Researcher: The target is a metal-sulfur cluster assembly factor from Pseudomonadota: MSEAARPDESVVWNALRTVYDPEVGENIVDLGLVYRLETRPGAVDLDITMTTPACPAAGSIAAEAEAAVRSACAPGTEVHVEVVFDPPWTPERMSEEVKQRFGW

The starting binder is a nanobody of 126 residues: EVQLVESGGGVVQPGGSLRLSCAASGFTSDSLLMYWYRQAAGIERELIASIMRGYGSKYVDSVKGRFTISRDNSENTMYLQMNSLRAEDTGLYYCAKVDTSGYSGSRPAGPDNLVWGQGTLVTVSS

Structure prediction before any mutation:
Amino acid sequence: MSEAARPDESVVWNALRTVYDPEVGENIVDLGLVYRLETRPGAVDLDITMTTPACPAAGSIAAEAEAAVRSACAPGTEVHVEVVFDPPWTPERMSEEVKQRFGW
Amino acid sequence: EVQLVESGGGVVQPGGSLRLSCAASGFTSDSLLMYWYRQAAGIERELIASIMRGYGSKYVDSVKGRFTISRDNSENTMYLQMNSLRAEDTGLYYCAKVDTSGYSGSRPAGPDNLVWGQGTLVTVSS
Repeated sequence: MSEAARPDESVVWNALRTVYDPEVGENIVDLGLVYRLETRPGAVDLDITMTTPACPAAGSIAAEAEAAVRSACAPGTEVHVEVVFDPPWTPERMSEEVKQRFGW
Repeated sequence: EVQLVESGGGVVQPGGSLRLSCAASGFTSDSLLMYWYRQAAGIERELIASIMRGYGSKYVDSVKGRFTISRDNSENTMYLQMNSLRAEDTGLYYCAKVDTSGYSGSRPAGPDNLVWGQGTLVTVSS
């Protein structure tokens, strides 16, 4: 096979907007939890963080992000999700719309 | 089912103080964000203060320096200390938190909603 297609970043971002933090009730993109999104031929690499370092939902959020992105991309696309905590998340990472709605 | 109950409202003179309480019952979870709103007659309910566990609190300009939001260590009770009260502070005060009950175990499809208390009336009059 010559080469695998590079996933479209906008498709990946849109898929991630369907993934919610169950403790906050907002999607992980607008919360500013996606620290890195990189595409390569046949693959997507993601670094995501949590609003707290001891988040018990970290594994389920990561699994949901992987599933959403895999479902939105071509069959056979590799999706790699890493949960990271450096730098620590702060409320300033939220979108302006969400900050405004939360009074932050 | 999570329920929020406000208390501590009453009648007070201008310049006076009140402390409102918001007790959560029915389901105890570690909520990241909790809020106080108020509603004056004929006006839409307005956000006046918020507190984010581990990250501090925020206030609208009209109450900044006079009101203080806090949570106890159990995180089941939130408070609003209101000092230097003015006539324009009169209204129904609500506590609120994000309703996350619909997100457990599945991919949520819709926007978030707030859980509201019944409100506690504050009247500032001479």

Where do they meet?

Modeller: The structures and binding outcomes here are computed predictions, not measurements. Numbering is sequential along each chain, with no antibody scheme. In the binder's CDR1, L32 rests against target V24 and T51, L33 against F102 and W104, and Y35 against F102. In CDR2, S50, M52 and K58 meet target W104, with M52 also reaching W89 and P91. Binder Y55 lies on those last two and hydrogen-bonds to the target backbone at T51 and W89. In CDR3, V98 meets target V24, T100 and Y103 meet P22, and P108 meets Y20.

Researcher: What does P108W+D112Y do in CDR3?

Modeller: The modelled interaction is essentially unchanged, so neither edit is kept. Tryptophan retains the contact with target Y20 and adds G25, while tyrosine settles against target R101, which aspartate only grazes. More contact brings no evident benefit here.

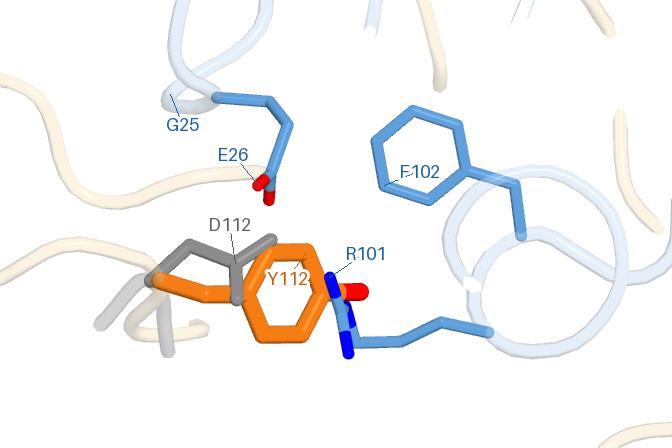
D112Y with target G25, E26, R101 and F102; close-ups show the old side chain in gray, the new in orange and target residues in blue. In every panel, a dashed line is a polar contact in that particular model; the text counts only contacts that most of the models share.

Researcher: And Y55W+K58Y in CDR2?

Modeller: That variant is a far poorer predicted binder than the start. It has no reliable placement on the target, so its contacts are unknown. Tryptophan may not reproduce the backbone hydrogen bonds of binder Y55, but replacing the lysine beside target W104 could also matter.

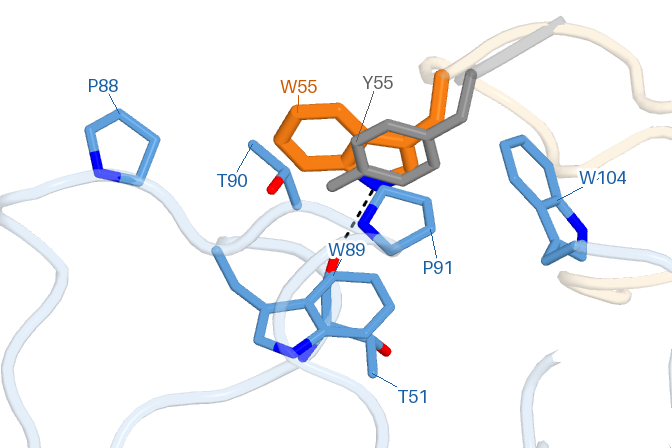
Y55W with target T51, W89, P91 and W104.

Researcher: How does G110S fare?

Modeller: Predicted binding stays about level, and the starting design remains. This CDR3 glycine has no consistent contact, and serine only brushes target G25, probably too little to matter.

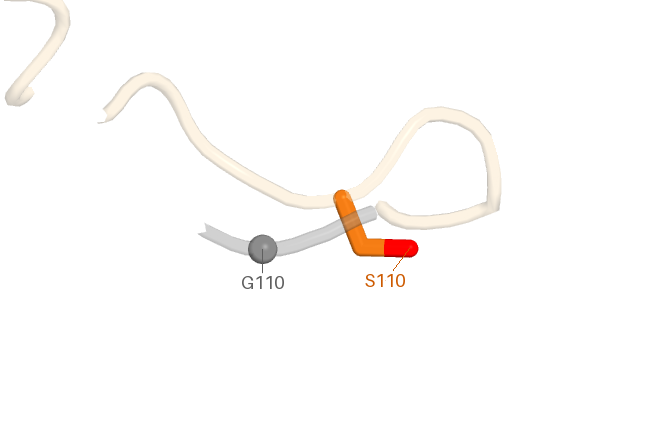
G110S, with no target residue near enough to draw.

Researcher: What about M52L+T100G?

Modeller: The modelled interaction gets weaker, and the pose is uncertain. Branched leucine may fit less well than flexible methionine among target W89, P91 and W104, while glycine removes the side chain that meets target P22. Either edit could be responsible.

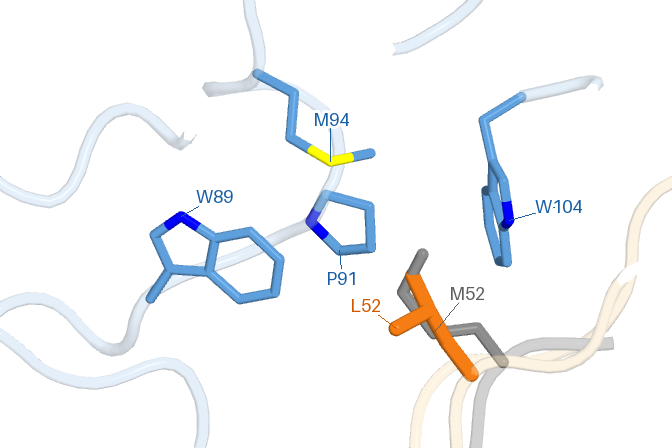
M52L with target W89, P91, M94 and W104.

Researcher: What happens with Y55V alone?

Modeller: It is a poorer predicted binder, with no dependable pose. This single edit shows that the position matters. Valine lacks both the ring and the hydroxyl, so it presumably gives up packing on target W89 and P91 along with the backbone hydrogen bonds.

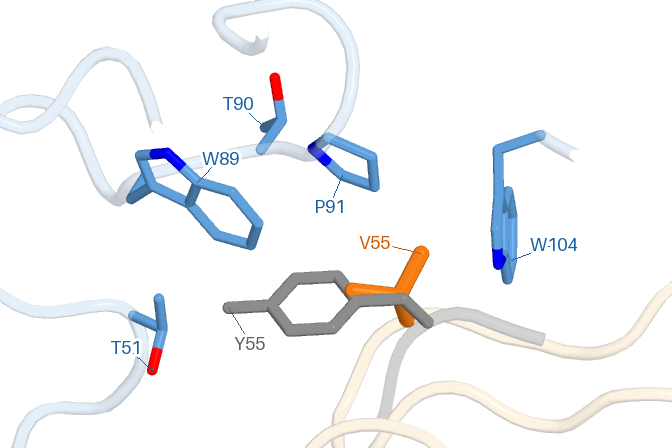
Y55V with target T51, W89, T90 and P91.

Researcher: And Y55E+Y103Q?

Modeller: The modelled interaction is much weaker than at the start, and the new contacts cannot be trusted. Glutamate puts a charge where a ring lay on target W89 and P91, which is probably unfavorable. Glutamine also removes the CDR3 ring against target P22, so the cost may be shared.

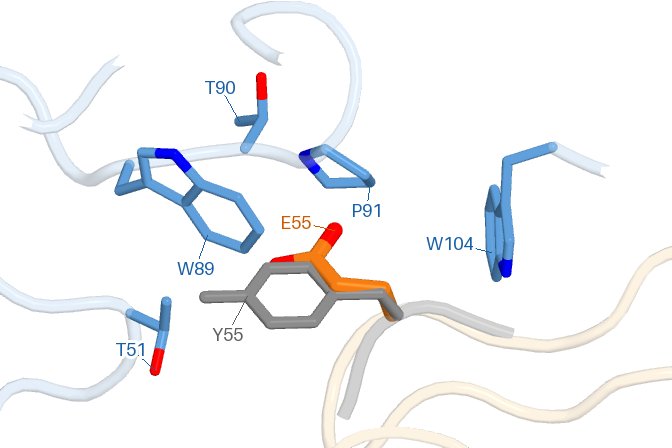
Y55E with target T51, W89, T90 and P91.

Researcher: What comes of L32F+R107P?

Modeller: The modelled interaction gets stronger, making this the best design so far, and both edits carry forward. In CDR1, phenylalanine keeps leucine's contacts with target V24 and T51 and extends to E23 and W89. In CDR3, proline lies against target Y20, whereas arginine has no lasting contact. Binder S50 also gains a hydrogen bond to target W104. Both new rings plausibly suit their aromatic neighbors, but this variant does not separate their contributions.

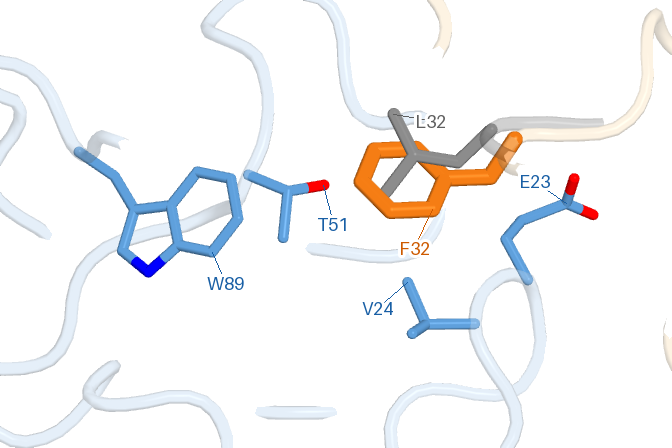
L32F with target E23, V24, T51 and W89.

Researcher: From there, what does K58F+P111W do?

Modeller: It gives a much poorer predicted binder, whose placement is unresolved. Beforehand, binder K58 lies along target W104, and P111 in CDR3 against target R101. Bulky aromatics may crowd one or both spots.

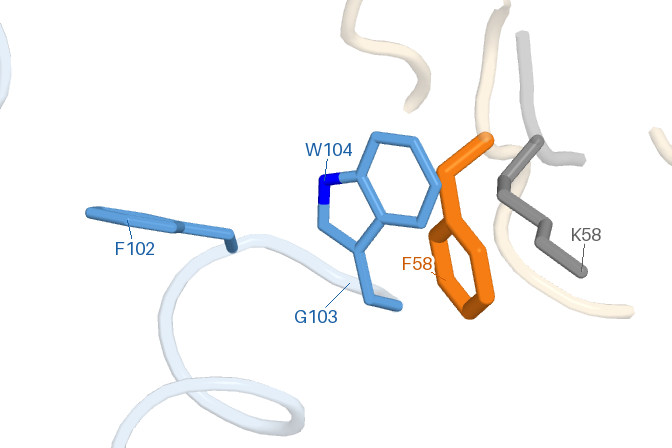
K58F with target F102, G103 and W104.

Researcher: How about L33I+P107R, which restores the arginine?

Modeller: This is a better predicted binder and becomes the best design so far. Isoleucine in CDR1 meets target F102 just as leucine does, arginine only skims target Y20, and binder M52 gains contact with target F102. The different branching at 33 may adjust the packing nearby, though neither edit is isolated. The proline's closer contact with Y20 appears dispensable.

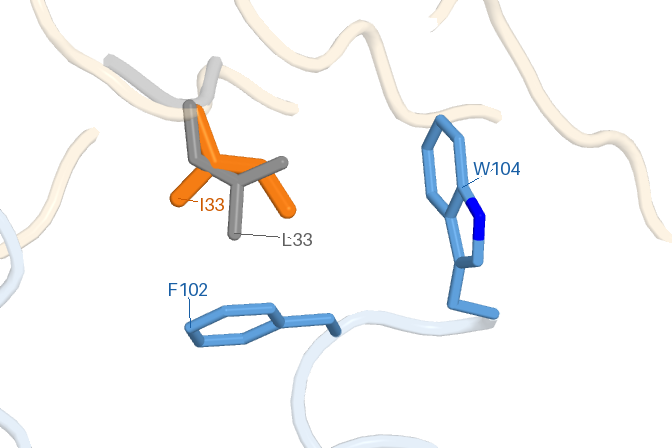
L33I with target F102 and W104.

Researcher: What is the result of F32P+M52F?

Modeller: The modelled interaction gets far weaker. Binder F32 spans target V24, T51, W89 and F102, whereas proline reaches only E23. Phenylalanine at 52 keeps target P91 and W104 and adds W89 and M94, but loses F102. Binder Y55 and V98 pick up target T90 and V24, respectively. Losing the broad ring at 32 may outweigh those gains, although the edit at 52 could hurt too.

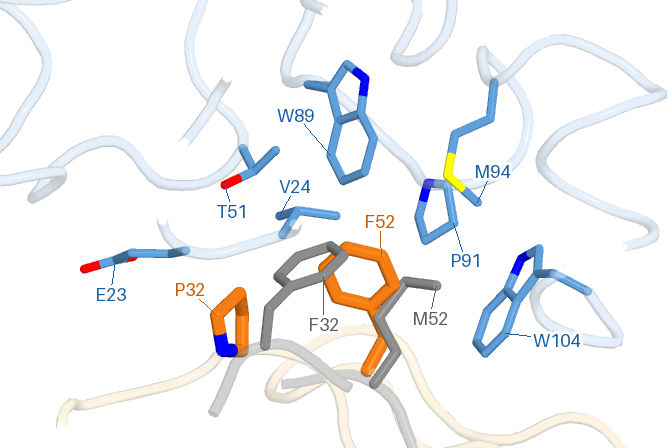
F32P+M52F with target E23, V24, T51, W89, P91, M94 and W104.

Researcher: And M52V+T100I?

Modeller: A far poorer predicted binder results, without a settled pose. Valine is probably too short to bridge target P91, F102 and W104 as methionine does. Binder T100 only grazes target P22 by now, and what isoleucine does there is unclear.

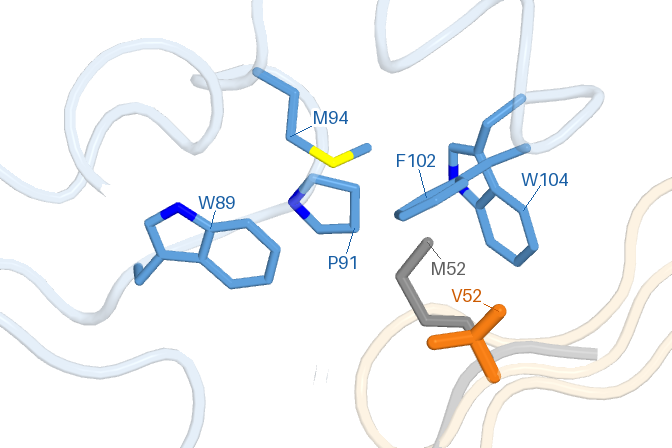
M52V laid onto the earlier design's pose, with target W89, P91, M94, F102 and W104.

Researcher: What does S106T+P111R do in CDR3?

Modeller: It weakens the modelled interaction. Position 106 loses its faint touch on target Y20. Arginine trades proline's packing on target R101 for a hydrogen bond between their backbones, and reaches target F102 and G103. Meanwhile binder M52 loses F102, so the new contacts may come at the expense of a more useful one.

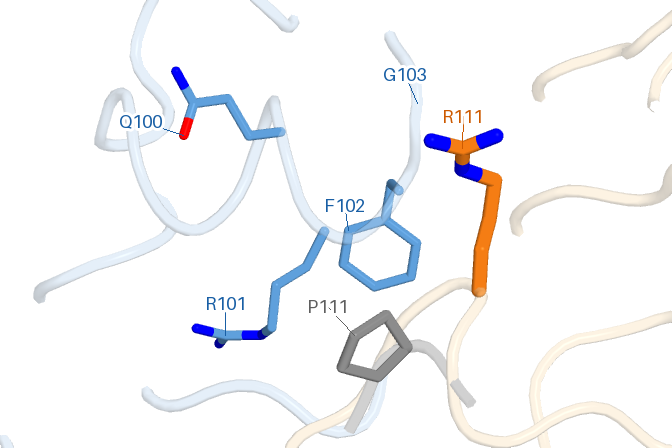
P111R with target Q100, R101, F102 and G103, the old binder laid onto the new pose.

Researcher: And G105K+P111E in the same loop?

Modeller: This variant is a poorer predicted binder than the best design so far. Lysine makes glancing contact with target T18 and Y20, where glycine has nothing steady. Glutamate loses the contact with target R101 and forms no salt bridge, despite the opposite charges. Proline's shape may count for more than charge here, though losing the flexible glycine could contribute.

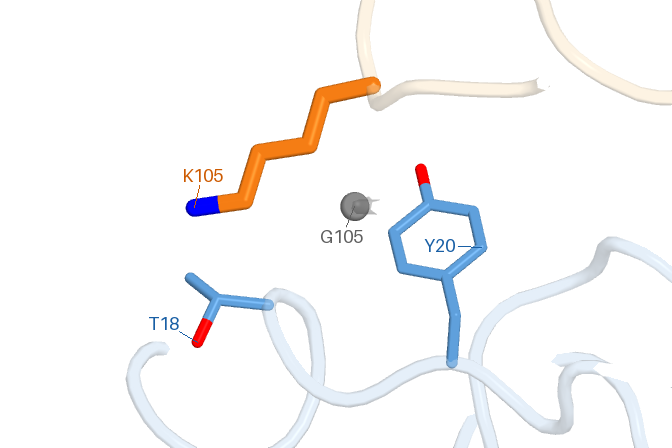
G105K with target T18 and Y20, the old binder laid onto the new pose.

Researcher: What about V98P?

Modeller: The modelled interaction gets stronger, and the edit joins the best design so far. The contacts do not readily explain it: valine, at the base of CDR3, only brushes target V24, and proline has no consistent contact. Binder S50 does gain packing on target W104. Proline restricts the backbone, so an indirect effect through loop shape is possible.

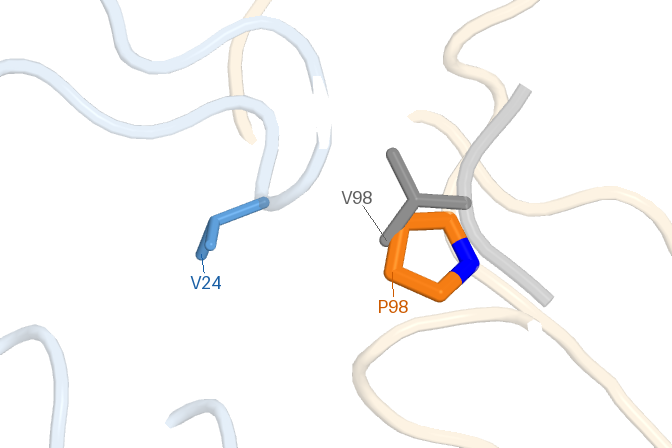
V98P with target V24.

Researcher: How does F32Y+M52W turn out?

Modeller: It is a much poorer predicted binder, with no trustworthy placement. Tyrosine adds a hydroxyl where phenylalanine sits among target V24, T51, W89 and F102. Tryptophan adds rigid bulk where methionine meets target P91, F102 and W104. This largely nonpolar patch may lack room for one or both.

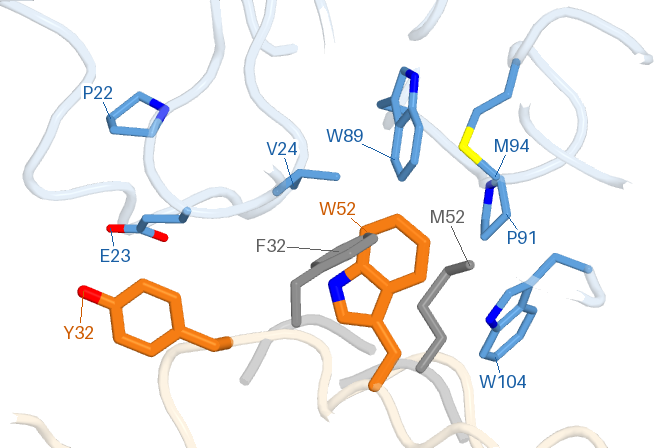
F32Y+M52W with target P22, E23, V24, W89, P91, M94 and W104.

Researcher: And M52V+S57M in CDR2?

Modeller: The modelled interaction becomes far weaker, and the binder shifts. Valine keeps target P91 and W104 but exchanges F102 for W89, while methionine at 57 skims W104 just as serine does. Binder F32 gains target M94, and binder Y35 and K58 gain hydrogen bonds to the backbone of target F102 and W104, respectively. However, binder S50 loses its bond to the F102 backbone and its packing on W104, and binder Y55 loses its bond to target T51. The earlier arrangement seems worth more than its replacement.

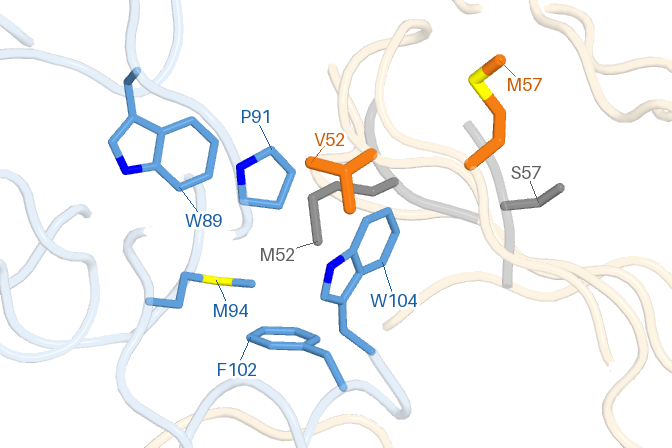
M52V+S57M with target W89, P91, M94, F102 and W104.

Researcher: Which design is best overall?

Modeller: The one carrying L32F+L33I+V98P, a far better predicted binder than the start, with a confidently modelled interface: EVQLVESGGGVVQPGGSLRLSCAASGFTSDSFIMYWYRQAAGIERELIASIMRGYGSKYVDSVKGRFTISRDNSENTMYLQMNSLRAEDTGLYYCAKPDTSGYSGSRPAGPDNLVWGQGTLVTVSS

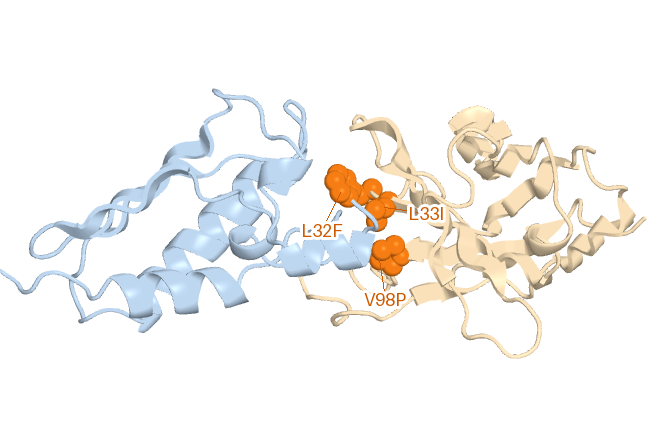
The whole final complex, with the target pale blue, the binder pale orange and side chains that differ from the start as orange spheres.

Researcher: What does this target want from a binder?

Modeller: The predictions favor close nonpolar packing by CDR1 and CDR2 around target W89, P91, F102 and W104. On the binder, that means phenylalanine at 32, isoleucine at 33, tyrosine at 35 and flexible methionine at 52. Tyrosine at 55 supplies both a ring and hydrogen bonds to the target backbone, and small, polar S50 bonds to the backbone of target F102. Around them, binder K58 lies on target W104, R53 forms a salt bridge with target E23, and P108 meets target Y20. Proline at 98 helps without steady contact.

The predictions discourage replacing binder Y55. Every variant that replaces M52, F32, K58, T100 or P111 also fares worse, though always with a second edit that may share the blame. Above all, they argue against adding bulk or contacts at the cost of the existing CDR1 and CDR2 packing and hydrogen bonds.